The target was the endoribonuclease YbeY from an Actinomycetes bacterium, a member of a family involved in ribosomal RNA maturation. Its site spanned several strands, the helices beside them and their connecting loops.

Target sequence: MSIEVTNSSGRLVPSNEVNSLLTFAMGQLELNPECDLSVGFIDDDYMTELHIKWMDEPGSTDVLSFPMDMPENVGDAVTLGDIMISPDFAAEQAKVAGHSIEHEIYILATHGLLHIIGYDHADPAEERVMFALQEDLVKKWKQSQ

The starting design was a 78-residue minibinder: NFFLLFFFIKFLIRKLVLSGYDFKDILIIVYEIIRKNFPGESKEFIEEMMEKLKKYVERFREYHEENKDKGGFYVYEF

Here is the predicted structure of the unmutated complex.
Amino acid sequence: MSIEVTNSSGRLVPSNEVNSLLTFAMGQLELNPECDLSVGFIDDDYMTELHIKWMDEPGSTDVLSFPMDMPENVGDAVTLGDIMISPDFAAEQAKVAGHSIEHEIYILATHGLLHIIGYDHADPAEERVMFALQEDLVKKWKQSQ
Amino acid sequence: NFFLLFFFIKFLIRKLVLSGYDFKDILIIVYEIIRKNFPGESKEFIEEMMEKLKKYVERFREYHEENKDKGGFYVYEF
Repeated sequence: MSIEVTNSSGRLVPSNEVNSLLTFAMGQLELNPECDLSVGFIDDDYMTELHIKWMDEPGSTDVLSFPMDMPENVGDAVTLGDIMISPDFAAEQAKVAGHSIEHEIYILATHGLLHIIGYDHADPAEERVMFALQEDLVKKWKQSQ
Repeated sequence: NFFLLFFFIKFLIRKLVLSGYDFKDILIIVYEIIRKNFPGESKEFIEEMMEKLKKYVERFREYHEENKDKGGFYVYEF
């Protein structure tokens, strides 16, 4: 198990479920299960700091993803990167979206993984592909639990 | 807290690489931060942390070399 999930946010978060989900998603995406991936749950103050420093944008946000490496060959074990999530921000987004904070966090973690491995949504066609994939991964994972 | 410091060091490494620091200087900076923040820890603990962070430096330097001419896909938000 090569996924590290840590919580420095001061809030209860579904760390074990996020680990399980991303392990499942990596398998579905044919990534080596020995690839390293880290998820950090952080408070809004630290997220604001990261958002300013890396995006030059004021305020907090829900997720930032920091890619690092891609497998050159099928089965290579590489360091994929780091995903940072603010559960305080996610709680507000979950309210607006009309679902649980846990579901919002599942979407954010999966979205971060997809960015790290090269998915983007710069245009509507890419957006449809990426968002359909993240929804499918979360849905299939929930069905497998 | 240990996990917050570890993320801070990871993000500092990324900025030092992007700023053009050489490998040896980055490791010196990281080592000094660890020694200052964990003064009572065993030599083995410090060495294990340094080995993980050294790997992180190596991998991100490679990533930067591969991507520096492509407009910089170094961070994504939602």

All structures and effects on binding described here were predicted by computer, not measured.

In the starting model, the binder's first helix lay against target residues including Y46, W54, F66 and M84. Its third helix covered the target's P67 and M68, and its C-terminal loop reached H111 and F131. Each step mutated the current lead, at first the starting design, and was compared with it. Mutated positions are always the binder's.

The first step changed N to S at position 1 and R to S at position 14, and the design ranked far worse. No reliable binding pose emerged. N1 had hydrogen-bonded to the target's S8. R14, in the first helix, had packed against the target's W54 and F66, hydrogen-bonded to the backbone of F66 and P67, and formed a salt bridge with D82. Serine is probably too short for that role, although the two mutations were not separated.

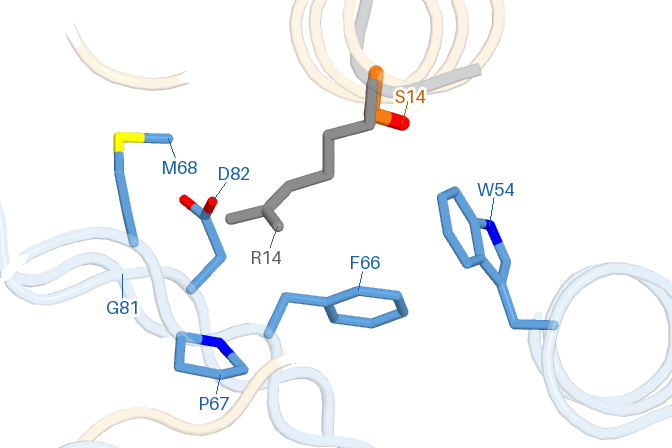
R to S at position 14, overlaid on the earlier pose near target W54, F66 and D82, with the old side chain gray, the new one orange and target residues blue. Throughout, dashed lines are the polar contacts of just the one model drawn; the text goes by what most predictions agree on, which may be fewer bonds.

Changing F to I at position 8 and R to Y at position 59 also ranked far worse, leaving the placement of the binder uncertain. F8, in the first helix, had only grazed the target's Y46, while R59, in the third, had rested on M68. Tyrosine removed a charge and a flexible chain, but either mutation could have been responsible.

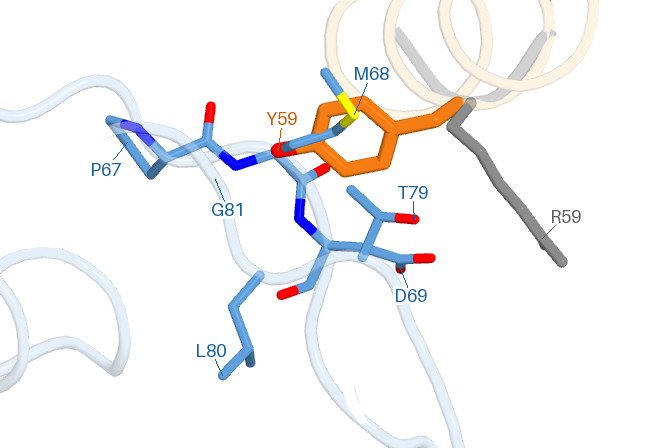
R to Y at position 59, overlaid on the earlier pose near target P67, M68 and D69.

Next came F to L at position 73 and Y to E at position 76, both in the C-terminal loop, and the pair ranked far worse. The model gave no dependable complex. F73 had made little contact, but Y76 had paired its backbone with the target's S65 and packed against P67 and H115. Glutamate can keep a backbone hydrogen bond, so the lost ring or added charge was a likelier cause, with position 73 not excluded.

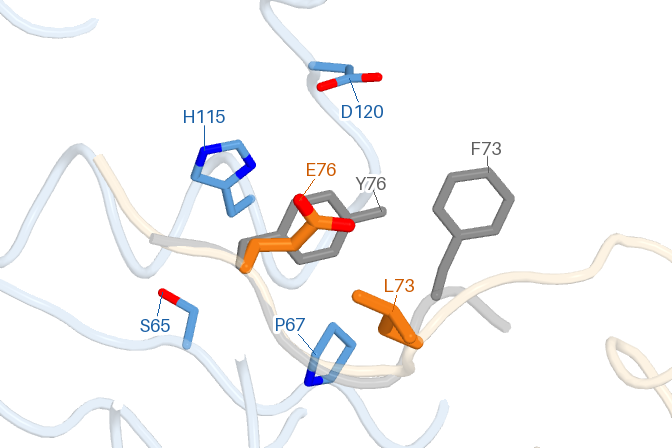
Y to E at position 76 and F to L at position 73, near target S65, P67 and H115.

With F to I at position 7 and F to H at position 78, the design ranked far worse and could not be placed with confidence. F7, in the first helix, had covered the target's strand residues G40 and M84. The terminal F78 had sat among the target's V63, I107, L108, H111 and F131. Both replacements were smaller, and histidine more polar, so either largely nonpolar contact may have suffered.

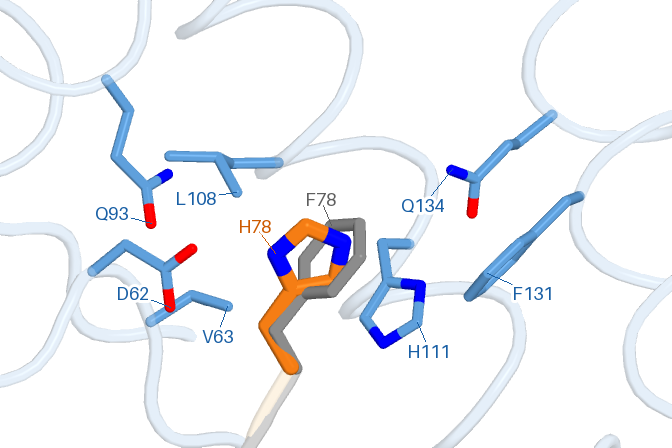
F to H at position 78, near target V63, L108, H111 and F131.

R to Y at position 59, now combined with E to Q at position 77, again ranked far worse, without a trustworthy pose. The loop residue E77 had hydrogen-bonded to the target's H51, packed on M55 and bonded through its backbone to H115. Glutamine kept the shape but lost the charge. Y59 had now appeared in two poor designs, which cast suspicion on it without isolating it.

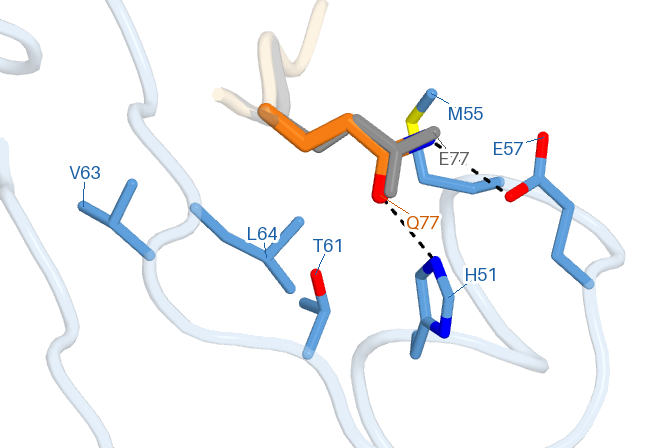
E to Q at position 77, near target H51, M55 and E57.

The single mutation of E to R at position 66 ranked better. In the third helix, E66 had sat close to the like charge of the target's E72, whereas arginine formed a salt bridge with the target's D69. Exchanging repulsion for attraction beside this acidic loop plausibly explained the gain. This design became the current lead.

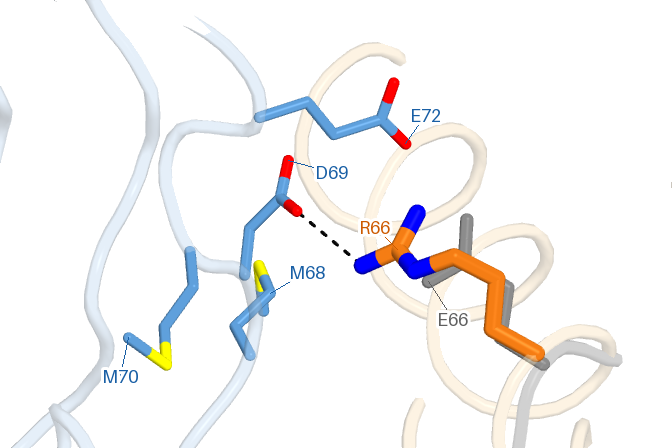
E to R at position 66, near target D69 and E72.

On that background, R to A at position 14 ranked far worse. No convincing pose remained. A methyl group could supply neither the salt bridge to the target's D82 nor the hydrogen bonds to its backbone, and this time no second mutation complicated the reading.

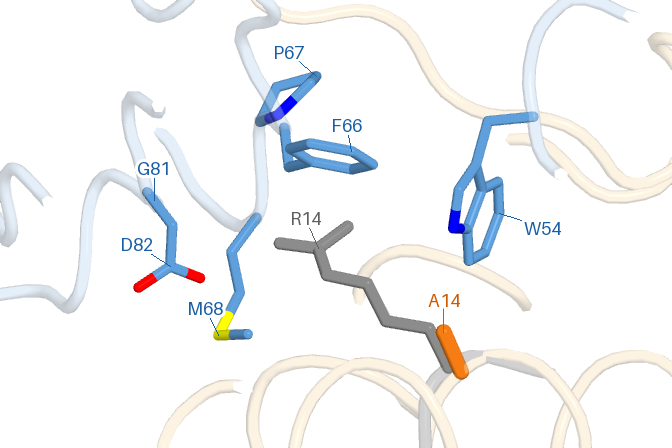
R to A at position 14, overlaid on the earlier pose near target W54, F66 and D82.

R to Y at position 14 likewise ranked far worse, with the binder's position unresolved. Tyrosine offered a large surface for the target's W54 and F66 but no positive charge, which suggested that bulk alone was insufficient.

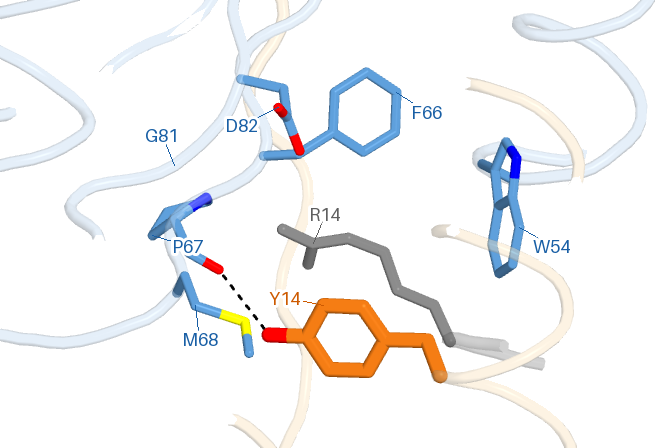
R to Y at position 14, near target W54, F66 and D82.

The step from R to Q at position 14 ranked far worse too, and produced no credible complex. Glutamine donates hydrogen bonds, but it is shorter and neutral. Taken together, these variants implied that the site needed arginine's combination of reach, charge and multiple donors.

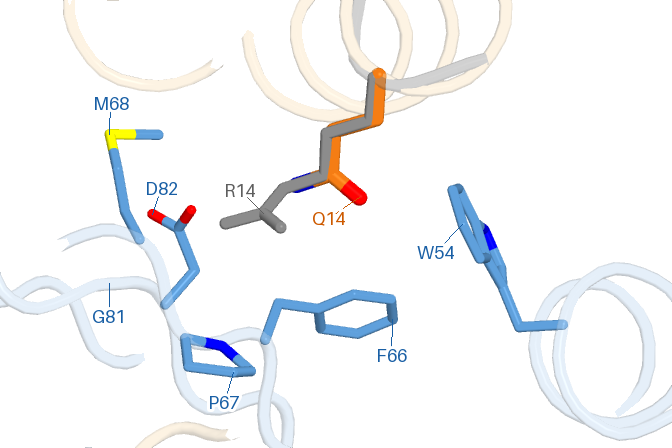
Q in place of R at position 14, overlaid on the earlier pose near target F66, P67 and D82.

A design carrying F to W at position 3 and F to I at position 60 ranked far worse, and its docking was uncertain. F3, in the first helix, had packed on the target's T6, and F60, in the third, on M68. One side chain grew while the other shrank and became branched, so crowding and lost packing were both possible.

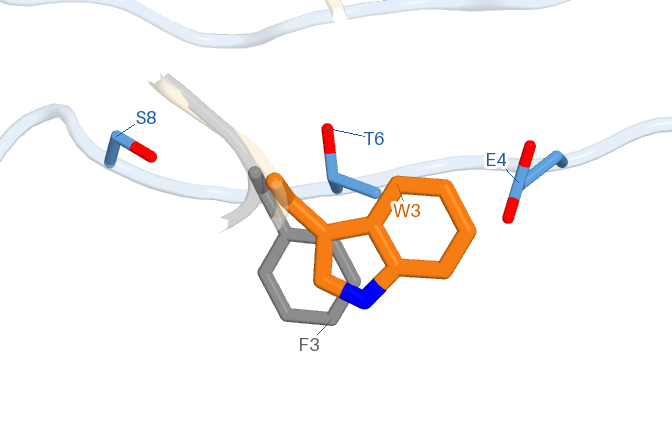
F to W at position 3, overlaid on the earlier pose near target E4, T6 and S8.

Mutating L to N at position 4 ranked far worse. This first-helix leucine had packed against the target's Y46, and asparagine gave up that contact for a hydrogen bond to S8. An exposed hydrogen bond competes with water and apparently did not repay the lost nonpolar packing.

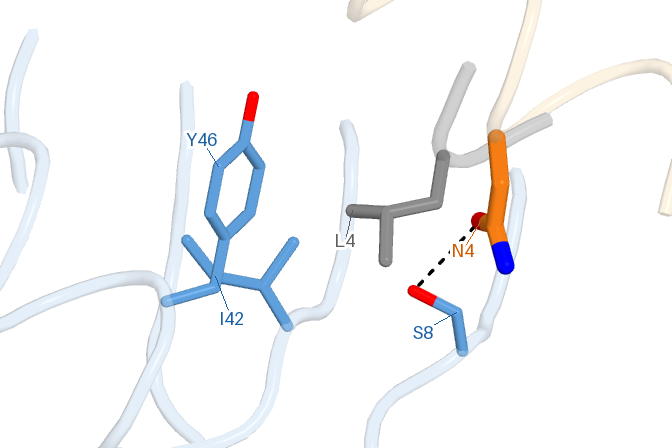
L to N at position 4, near target S8, I42 and Y46.

L to K at position 4, together with F to V at position 78, ranked worse. Lysine, with its long aliphatic stem, still packed on the target's Y46. Valine touched the target's D62, V63 and H111 but no longer reached I107, L108 or F131. The binder's neighboring E77 also rearranged, gaining a hydrogen bond to T61 and losing its contacts with M55 and H115. An underfilled pocket was a reasonable explanation, though the lysine may have contributed.

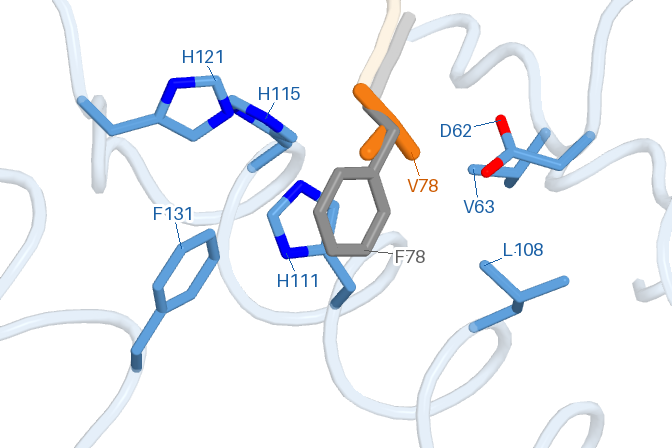
F to V at position 78, near target V63, L108, H111 and F131.

Tested alone, F to L at position 7 ranked worse. In the current lead, the ring lay across the target's S38, G40 and M84, and leucine kept only M84. The binder's F11 gained a contact with W54, evidently too little to compensate. Glycine leaves a strand surface open, and a flat ring probably covered it more fully.

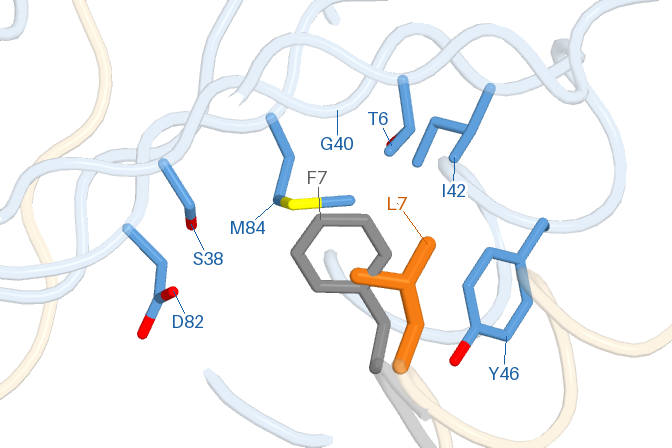
F to L at position 7, near target S38, G40 and M84.

Replacing F with M at position 60 ranked far worse, and no well-defined pose was found. Methionine preserved the hydrophobic character, so the old contact with the target's M68 hardly explained so large a drop. The rigid ring may also have supported the binder's own fold.

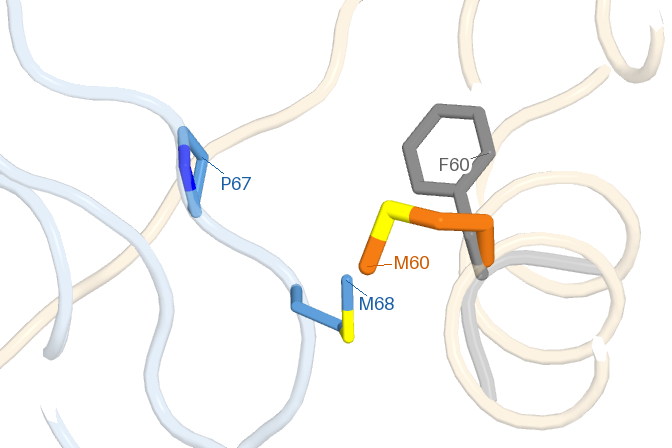
F to M at position 60, overlaid on the earlier pose near target P67 and M68.

F to Y at position 78 ranked better. The ring still packed against the target's V63, L108, H111 and F131, though no longer I107. Tyrosine added a hydrogen bond to Q134, and its backbone made another to H121. Elsewhere, the binder's L4 packed on S8 and its K10 hydrogen-bonded to S38. Keeping a full-sized ring while reaching a polar partner seemed to suit the pocket, and the mutation joined R66 in the current lead.

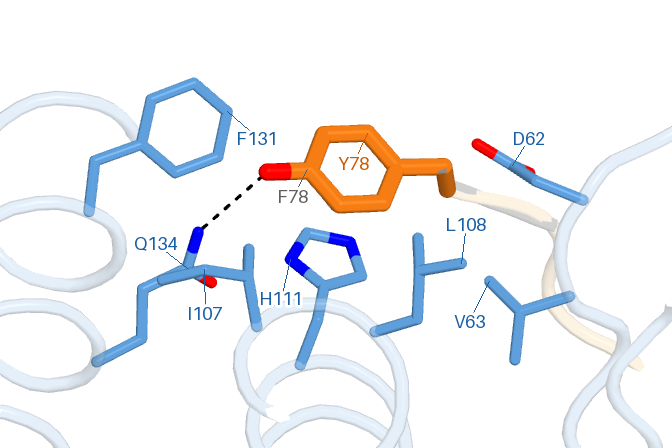
F to Y at position 78, near target L108, H111, F131 and Q134.

The combination of K to R at position 52 and F to P at position 73 ranked better. K52, in the third helix, had made no lasting target contact, whereas arginine formed a salt bridge with the target's E4. Proline, like phenylalanine, only brushed the target's P67, but may have stiffened the loop. Their contributions could not be separated, and both were carried forward.

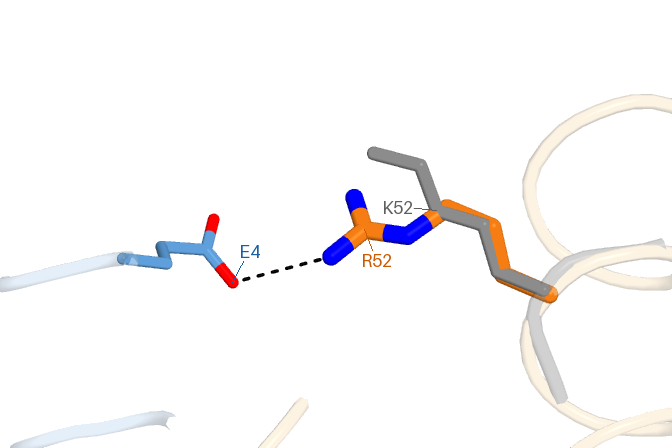
K to R at position 52, near target E4.

Y to R at position 74 with E to A at position 77 ranked far worse. Position 74 touched the target only lightly in either form. Alanine kept the contacts with the target's M55 and H115 and removed a like charge near E57, but lost the hydrogen bond to H51. The binder's Y78 regained I107, while its K15 lost a bond to the K53 backbone and its V75 lost contact with L64. The H51 bond may have mattered more than the repulsion, although R74 could also have disturbed the loop.

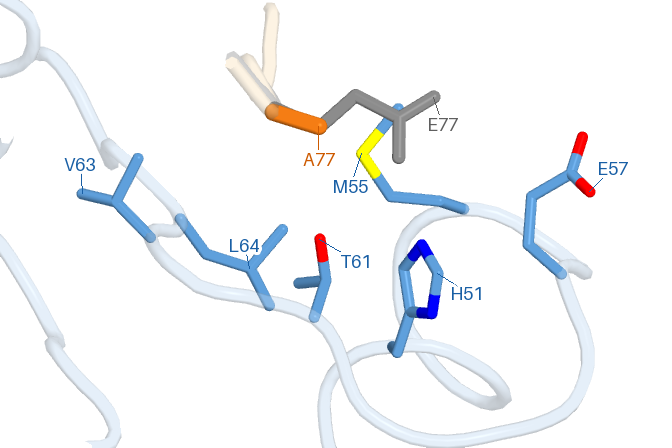
E to A at position 77, near target H51, M55 and E57.

The best design overall carried K to R at position 52, E to R at position 66, F to P at position 73 and F to Y at position 78. It ranked far better than the start, with a confidently predicted interface.

Final sequence: NFFLLFFFIKFLIRKLVLSGYDFKDILIIVYEIIRKNFPGESKEFIEEMMERLKKYVERFREYHERNKDKGGPYVYEY

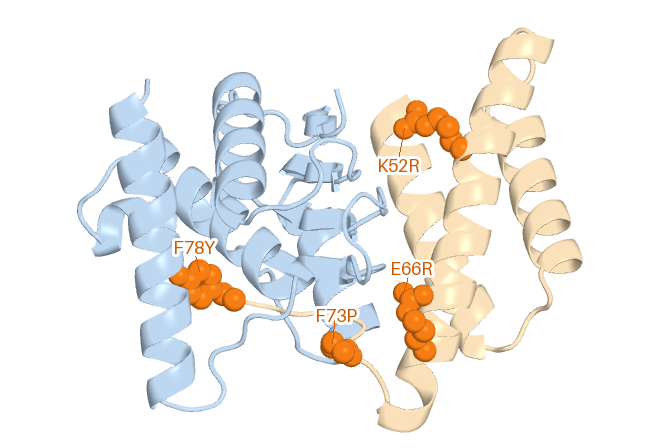
The final complex, with the target pale blue, the binder pale orange and the side chains changed from the start as orange spheres.

For this target, the predictions favored a binder with arginine at position 14, engaging the target's D82 and the backbone of F66 and P67. Around it they favored nonpolar packing: leucine at 4 against the target's Y46, phenylalanine at 7 over G40 and M84, and phenylalanine at 60 against M68. At position 78 they preferred tyrosine, which filled the pocket and reached the target's Q134. Arginine at 66 suited the target's acidic loop, and arginine at 52 paired with its E4, although that mutation was tested only alongside proline at 73. Paired mutations gave weaker support for keeping the binder's R59, Y76 and E77. The predictions disfavored every tested replacement of R14, smaller or more flexible substitutes for the interface rings, a short polar residue at position 4, and a negative charge facing the target's D69 and E72.